Mutations in a minibinder against a Pseudomonas DUF1652 protein

The target is a DUF1652 domain-containing protein from Pseudomonas.

Target sequence: MMTLGLCSLELRNIIECAFLPAHCTCTLAPDQSLTVQVTDPVTGQVELMVTGISTDRLNSSRAISVLISELRQDLEHNRTTFPHALAG

Starting binder sequence: SLNLNRPFTDAQFERFFFFVMDGFYEDRIKRLIKKAGDPNLVEFYREIENLDDDKELMRIALKYRDSLEIFLKDAIREMIREAPESLDYFARN

Folding the sequences together gives this model.
Amino acid sequence: MMTLGLCSLELRNIIECAFLPAHCTCTLAPDQSLTVQVTDPVTGQVELMVTGISTDRLNSSRAISVLISELRQDLEHNRTTFPHALAG
Amino acid sequence: SLNLNRPFTDAQFERFFFFVMDGFYEDRIKRLIKKAGDPNLVEFYREIENLDDDKELMRIALKYRDSLEIFLKDAIREMIREAPESLDYFARN
Repeated sequence: MMTLGLCSLELRNIIECAFLPAHCTCTLAPDQSLTVQVTDPVTGQVELMVTGISTDRLNSSRAISVLISELRQDLEHNRTTFPHALAG
Repeated sequence: SLNLNRPFTDAQFERFFFFVMDGFYEDRIKRLIKKAGDPNLVEFYREIENLDDDKELMRIALKYRDSLEIFLKDAIREMIREAPESLDYFARN
């Protein structure tokens, strides 16, 4: 359990929904860290994998929005840098 | 179940507000506000753009609830149109 209240109940759902139509799996590890994986729903190729995201400060809408923005930037960087992997 | 033709309950308004405001790009939110053409939404965004406190954020959102409810419904319709799987996330309790 990352935080108490409404934001903690919805954190995983908000993150996963934010990446649709790409398939995002957001899981909580026993140490309360977050793992985010984004895969191409057609090829199944992993396009982003980030582990060890601290949840201690994911207790506000602003913090969640900043995290999603950073993850999206990383995803776009990966897609731009390695486009041939998706053609395959 | 989800029916966007009905007024949001207080719980739905709060939940959907955070889904849209946290999940969308800032630039997408700004474009949607501009497209809506509602000056209340422009003032809303000016009041919250540097805000870091969820209680204050929700207090301000409730001040603009009528305009935001319309905005959120349109945003949710767009999300479902782009990715029908979004419906499962908005229909959850």

Every structure and binding outcome here comes from prediction, and none has been measured.

Candidate 1. Predicted binding with S86N+F90M worsens sharply. Both positions are in the binder's fifth helix, where Ser86 grazes the target's Leu20 and Phe90 rests against its Cys17. The mutant cannot be placed reliably on the target, so there are no new contacts to compare. A polar amide and a flexible methionine may suit this nonpolar patch poorly, but their effects cannot be separated. The starting design stays.

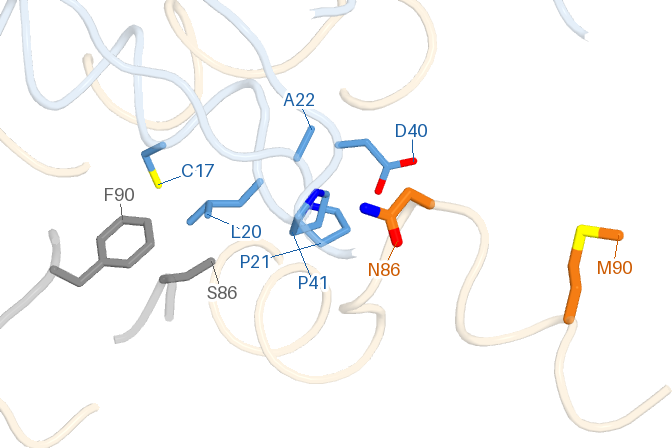
S86N+F90M laid onto the earlier pose near target Cys17, Leu20 and Pro21, with old side chains in gray, new ones in orange and target residues in blue. In every panel, a dashed line is a polar contact in that particular model; the description keeps to bonds found in a majority of the models.

Candidate 2. In terms of modelled binding, G23V is an improvement over the starting design. Gly23, in the binder's first helix, offers only a backbone hydrogen bond to target Arg72. Valine keeps that bond and adds packing against target Ala18, plausibly covering nonpolar surface that glycine leaves bare. Binder Asp22 also comes to rest on target Ile14, while binder Phe90 leaves target Cys17. G23V is carried forward.

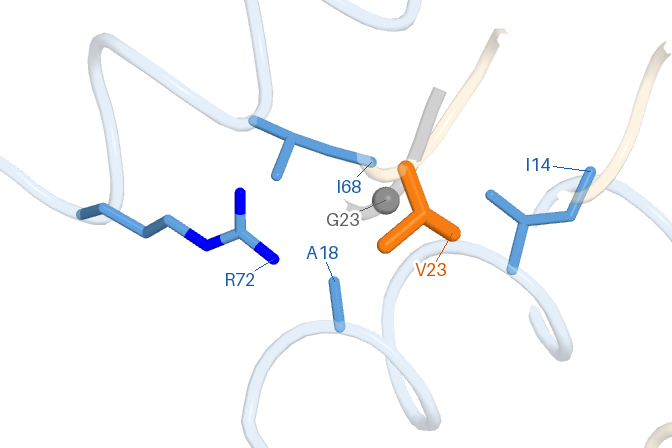
G23V with target Ile14, Ala18, Ile68 and Arg72.

Candidate 3. When F18Y+D54E is applied, contact with the target is expected to weaken greatly. Phe18, in the binder's first helix, leans on target Ser61. Asp54, in its fourth helix, fits against target Ser60 and Ser61 and hydrogen bonds to the Ser61 backbone. No dependable pose emerges for the mutant. Both mutations look conservative, but an added hydroxyl or a longer acid could each upset a close fit around Ser61.

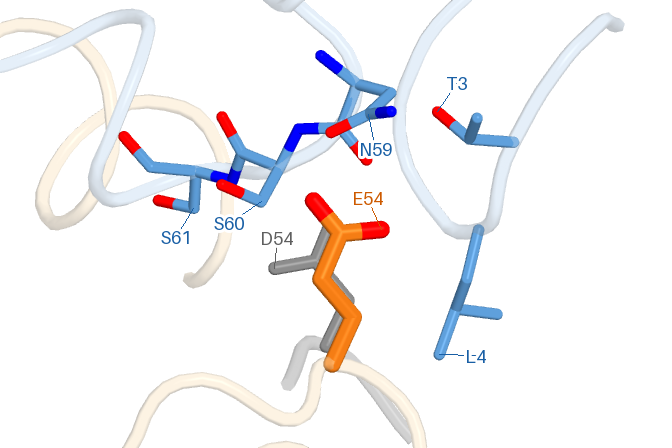
D54E laid onto the earlier pose near target Thr3, Leu4, Ser60 and Ser61.

Candidate 4. The predicted consequence of L57K is much weaker binding. Leu57, in the binder's fourth helix, only brushes target Ser61, and the lysine version has no well-defined placement. So light a contact does not explain so large a loss. Leucine may instead support the binder's own helix packing, where a charge would be costly.

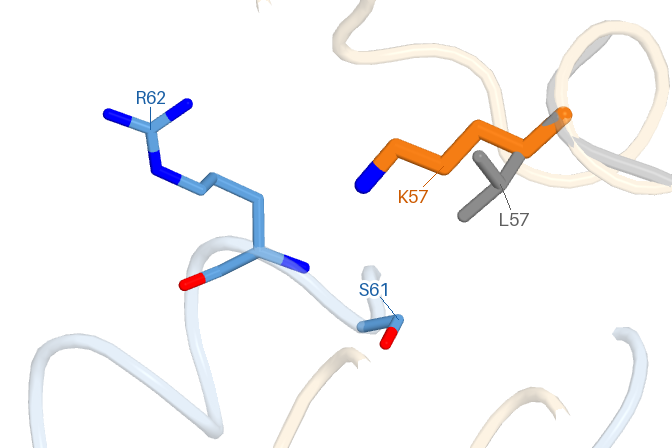
L57K laid onto the earlier pose beside target Ser61 and Arg62.

Candidate 5. Computed binding with Y25P worsens a great deal. Tyr25 sits in the loop after the binder's first helix, lying against target Arg62 and making a backbone hydrogen bond to target Ser65. With proline the complex is too uncertain to read. Proline removes the aromatic ring and restricts the backbone, so it may disturb an arrangement that this version of the binder depends on.

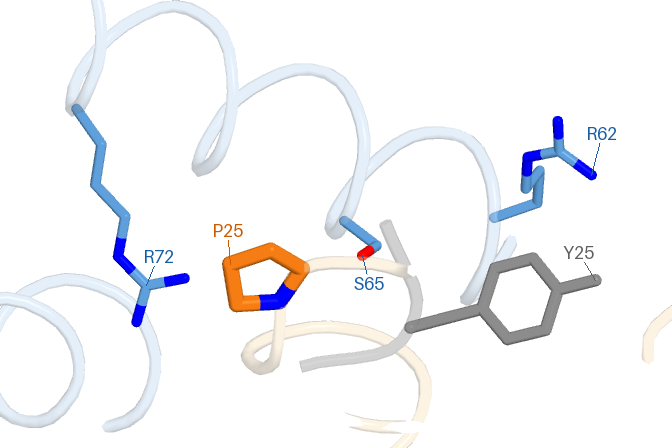
Y25P laid onto the earlier pose near target Arg62, Ser65 and Arg72.

Candidate 6. In terms of predicted binding, V23E is a long step backward from the best design so far. Binder Val23 contacts target Ala18 with its side chain and target Arg72 with its backbone, whereas the glutamate mutant finds no convincing pose. A nearby arginine might seem to invite an acid, but the side chain probably faces nonpolar surface, where a carboxylate would shed water for little return.

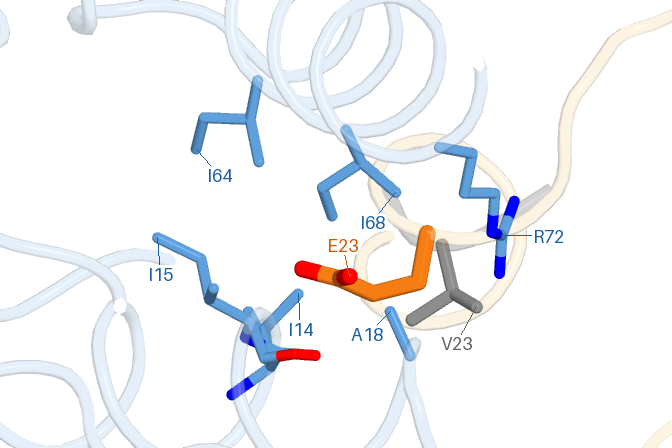
V23E laid onto the earlier pose among target Ile14, Ala18, Ile68 and Arg72.

Candidate 7. When Y89F is applied, binding is predicted to weaken substantially. Tyr89, in the binder's fifth helix, lies along target Asn13, Glu16, Cys17 and Leu20. Phenylalanine keeps all of these except Glu16, and binder Val23 gains contact with target Cys17. The hydroxyl may suit the polar edge of this patch, although the contact changes are modest for such a large drop.

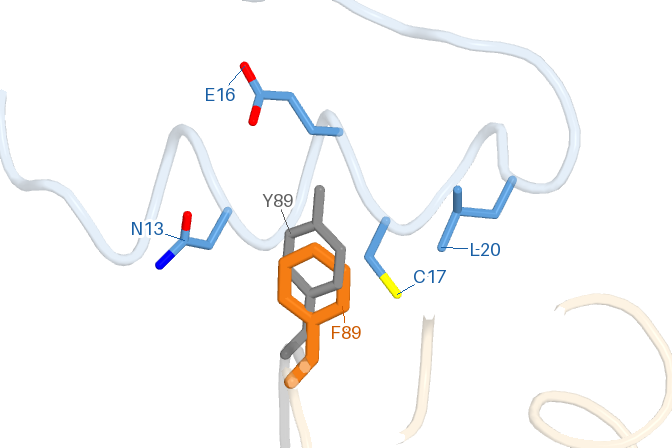
Y89F with target Asn13, Glu16, Cys17 and Leu20.

Candidate 8. The expected consequence of R15H+L51Y is greatly weakened binding. Arg15, in the binder's first helix, forms a salt bridge with target Glu10, and Leu51, in a binder loop, just reaches target Arg62. The mutant has no trustworthy pose. Histidine is shorter and mostly neutral, so it probably gives up the salt bridge, but the bulkier tyrosine could also be responsible.

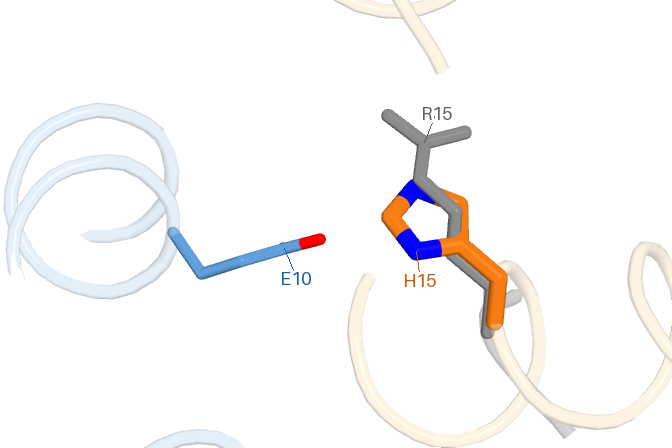
R15H with target Glu10.

Candidate 9. Modelled binding with Y25P+S86H worsens severely. The mutations replace binder Tyr25, which engages target Arg62 and Ser65, and binder Ser86, which skims target Cys17 and Leu20. Again the placement is unresolved. Y25P alone already causes a large loss in this background, so the pair says little about histidine at position 86.

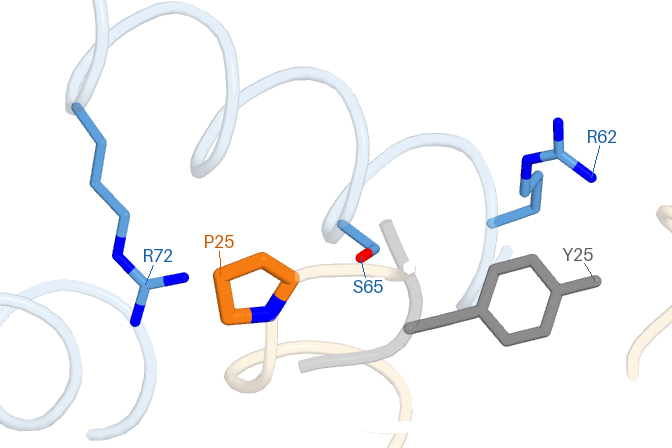
Y25P superposed on the earlier pose, with target Arg62, Ser65 and Arg72.

Candidate 10. In terms of predicted binding, F24L is neither a clear gain nor a clear loss. Phe24, in the loop after the binder's first helix, has only glancing contact with target Ser65 and Arg72, and leucine makes no consistent contact at all. Binder Val23 picks up target Cys17. The ring appears to add little to the interface, and the best design so far still carries only G23V.

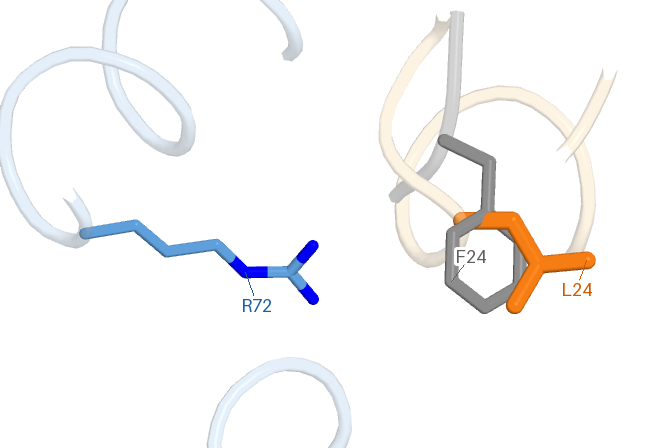
F24L beside target Arg72.

Candidate 11. When D22I+S86Y is applied, contact with the target is expected to strengthen. In the binder's first helix, Asp22 sits against target Ile14, Ser61 and Ile64 and hydrogen bonds to Ser61. Isoleucine keeps those neighbours, loses that bond and makes a backbone hydrogen bond to target Ser65. A hydrocarbon side chain probably suits the flanking isoleucines better than a charge does. In the fifth helix, Tyr86 turns serine's marginal contact into packing on target Cys17 and Leu20, with a hydrogen bond to the Cys17 backbone. Binder Asp54 adds a hydrogen bond to target Ser61, while binder Tyr89 withdraws from target Asn13 and Leu20. Neither mutation can be credited alone, and both are carried forward.

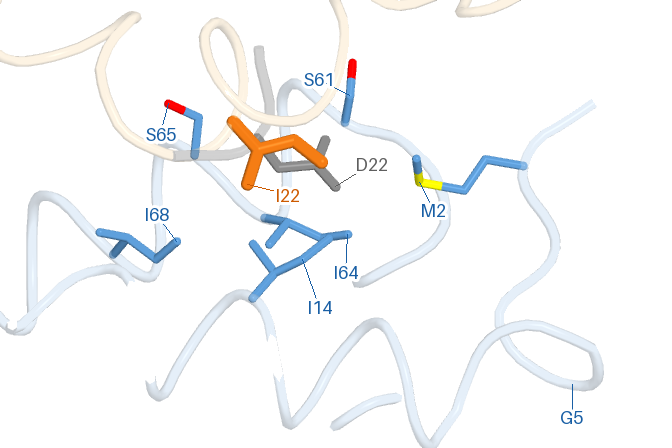
D22I among target Ile14, Ser61, Ile64 and Ser65.

Candidate 12. The computed consequence of D54I is far weaker binding. Binder Asp54 nestles against target Ser60 and Ser61, hydrogen bonding to both the backbone and side chain of Ser61. Isoleucine touches target Leu4 and Ser60 but cannot make those bonds. Binder Phe18, Tyr25 and Glu26 also lose their packing on target Ser61, Arg62 and Ser65, respectively. A new salt bridge from binder Asp52 to target Arg62 apparently cannot compensate.

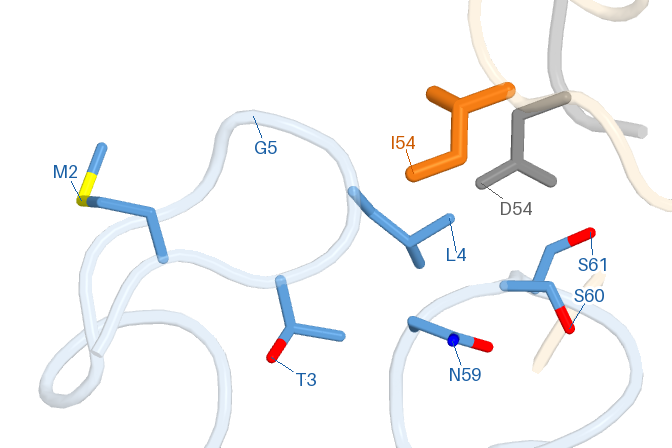
D54I with target Leu4, Ser60 and Ser61.

Candidate 13. Predicted binding with Y25P, now on top of D22I+G23V+S86Y, improves. Binder Tyr25 rests on target Arg62, while proline only brushes target Arg72. Binder Ile22 loses its backbone bond to target Ser65, and binder Glu26 leaves target Ser65 and Val66, so the contacts do not explain the gain. One difference from candidate 5 is that Tyr25 here has no backbone bond to Ser65 to lose, which may let proline stiffen the loop at less cost. Y25P is carried forward.

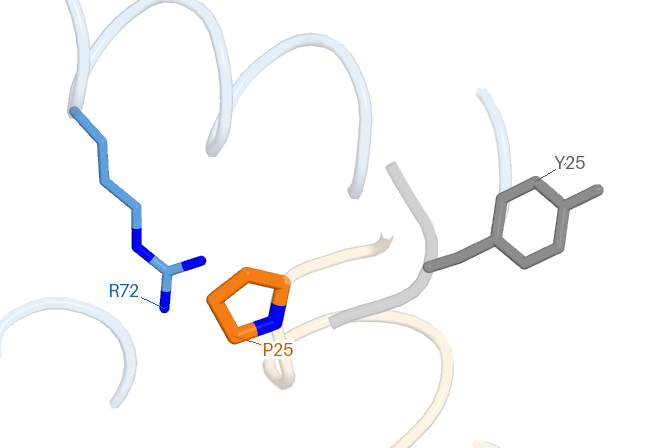
Y25P near target Arg72, with the old binder laid onto the new pose.

Candidate 14. In terms of modelled binding, D54H is a step backward from the best design so far. Histidine gives up binder Asp54's packing on target Ser60 and Ser61 and its hydrogen bonds to Ser61, leaving only a faint touch on target Thr3. Polarity alone seems insufficient, probably because the ring cannot reproduce the geometry of a short carboxylate.

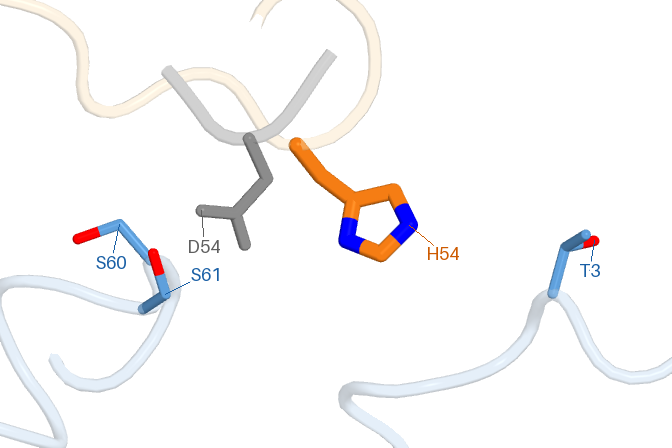
D54H with target Thr3, Ser60 and Ser61.

Candidate 15. When Y89H is applied, predicted binding stays about the same. Binder Tyr89 by now hydrogen bonds to target Glu10 and leans on target Cys17. Histidine instead bonds to target Asn13, and binder Pro25 settles against target Arg72. One polar contact may stand in for another, an option phenylalanine lacks in candidate 7, although the backgrounds differ. Tyr89 stays.

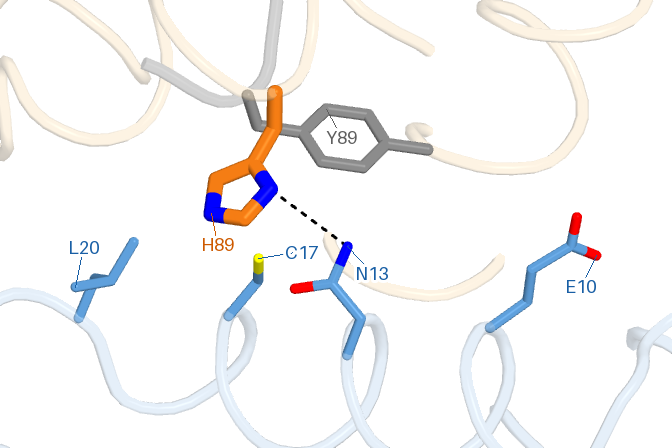
Y89H with target Glu10, Asn13, Cys17 and Leu20.

Candidate 16. The predicted consequence of D54L is a large loss of binding. Leucine abandons aspartate's site on target Ser60 and Ser61 for target Leu4 and Leu6, and the binder shifts. Binder Phe18 leaves target Ser61, and the backbones of binder Ile48 and Leu51 lose their hydrogen bonds to target Arg62. Binder Ile22 regains its backbone bond to target Ser65 and binder Asp52 meets target Ser60, but these seem a poor trade. Aspartate's hydrogen bonds probably help hold the surrounding interface in register.

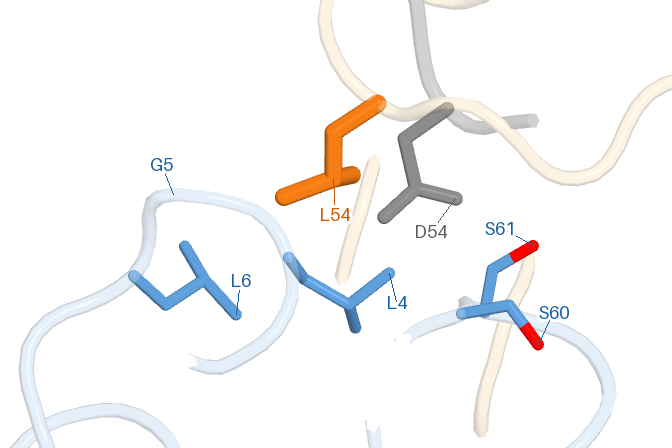
D54L with target Leu4, Leu6, Ser60 and Ser61.

Candidate 17. Computed binding with A83I roughly holds. In the loop before the binder's fifth helix, alanine and isoleucine both lie against target Leu20 and Pro21. Binder Ile22 recovers its backbone bond to target Ser65, but binder Tyr86 loses its packing and hydrogen bond at target Cys17. The gains and losses may cancel, and Ala83 stays.

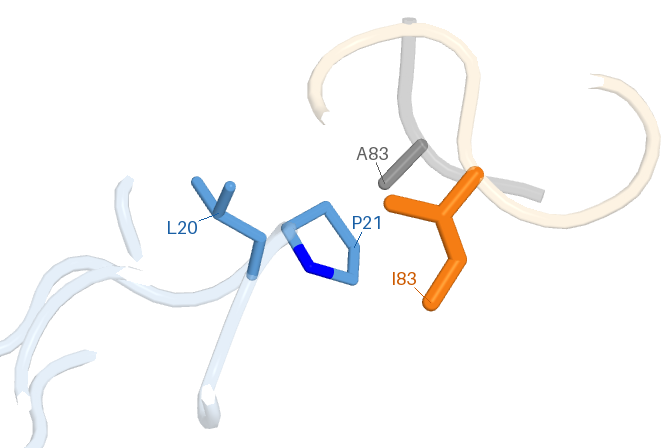
A83I beside target Leu20 and Pro21.

The best design overall is candidate 13, which carries D22I+G23V+Y25P+S86Y. It is predicted to bind far better than the starting design, and its interface is modelled with confidence.

Final binder sequence: SLNLNRPFTDAQFERFFFFVMIVFPEDRIKRLIKKAGDPNLVEFYREIENLDDDKELMRIALKYRDSLEIFLKDAIREMIREAPEYLDYFARN

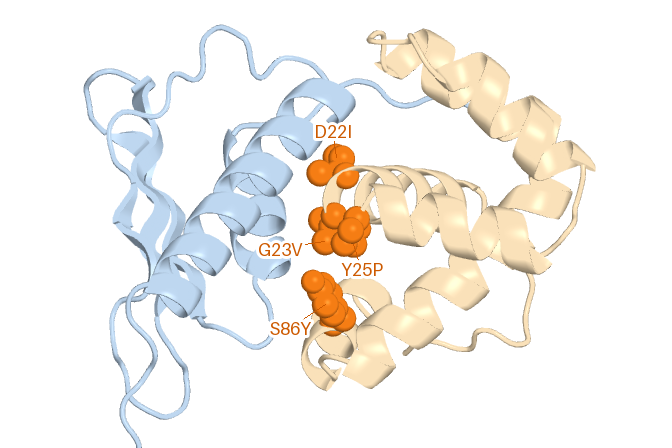
The whole final complex, with the target in pale blue, the binder in pale orange and the side chains that differ from the start as orange spheres.

For this target, the predictions favor nonpolar side chains along the binder's first helix: Phe18 on target Ser61, Phe19 on target Ile14 and Cys17, Ile22 against target Ile14 and Ile64, and Val23 on target Ala18. At position 23, valine does better than glycine and far better than glutamate. The neighbouring target patch of Cys17, Leu20 and Pro21 is covered by binder Ala83, Glu85, Tyr86 and Tyr89. Position 89 appears to need a side chain that can hydrogen bond, while extra bulk at 83 brings no clear benefit. The evidence for Ile22 and Tyr86 applies only to the pair.

On the polar side, the predictions favor aspartate at binder position 54, hydrogen bonded to target Ser61, alongside backbone bonds from binder Ile48, Glu49 and Leu51 to target Arg62. They argue against isoleucine, leucine or histidine at 54, lysine at 57 and phenylalanine at 89, and against the pairs S86N+F90M, F18Y+D54E and R15H+L51Y. Proline at 25 is favored only once D22I+S86Y is present, so that loop is best judged together with the rest of the interface.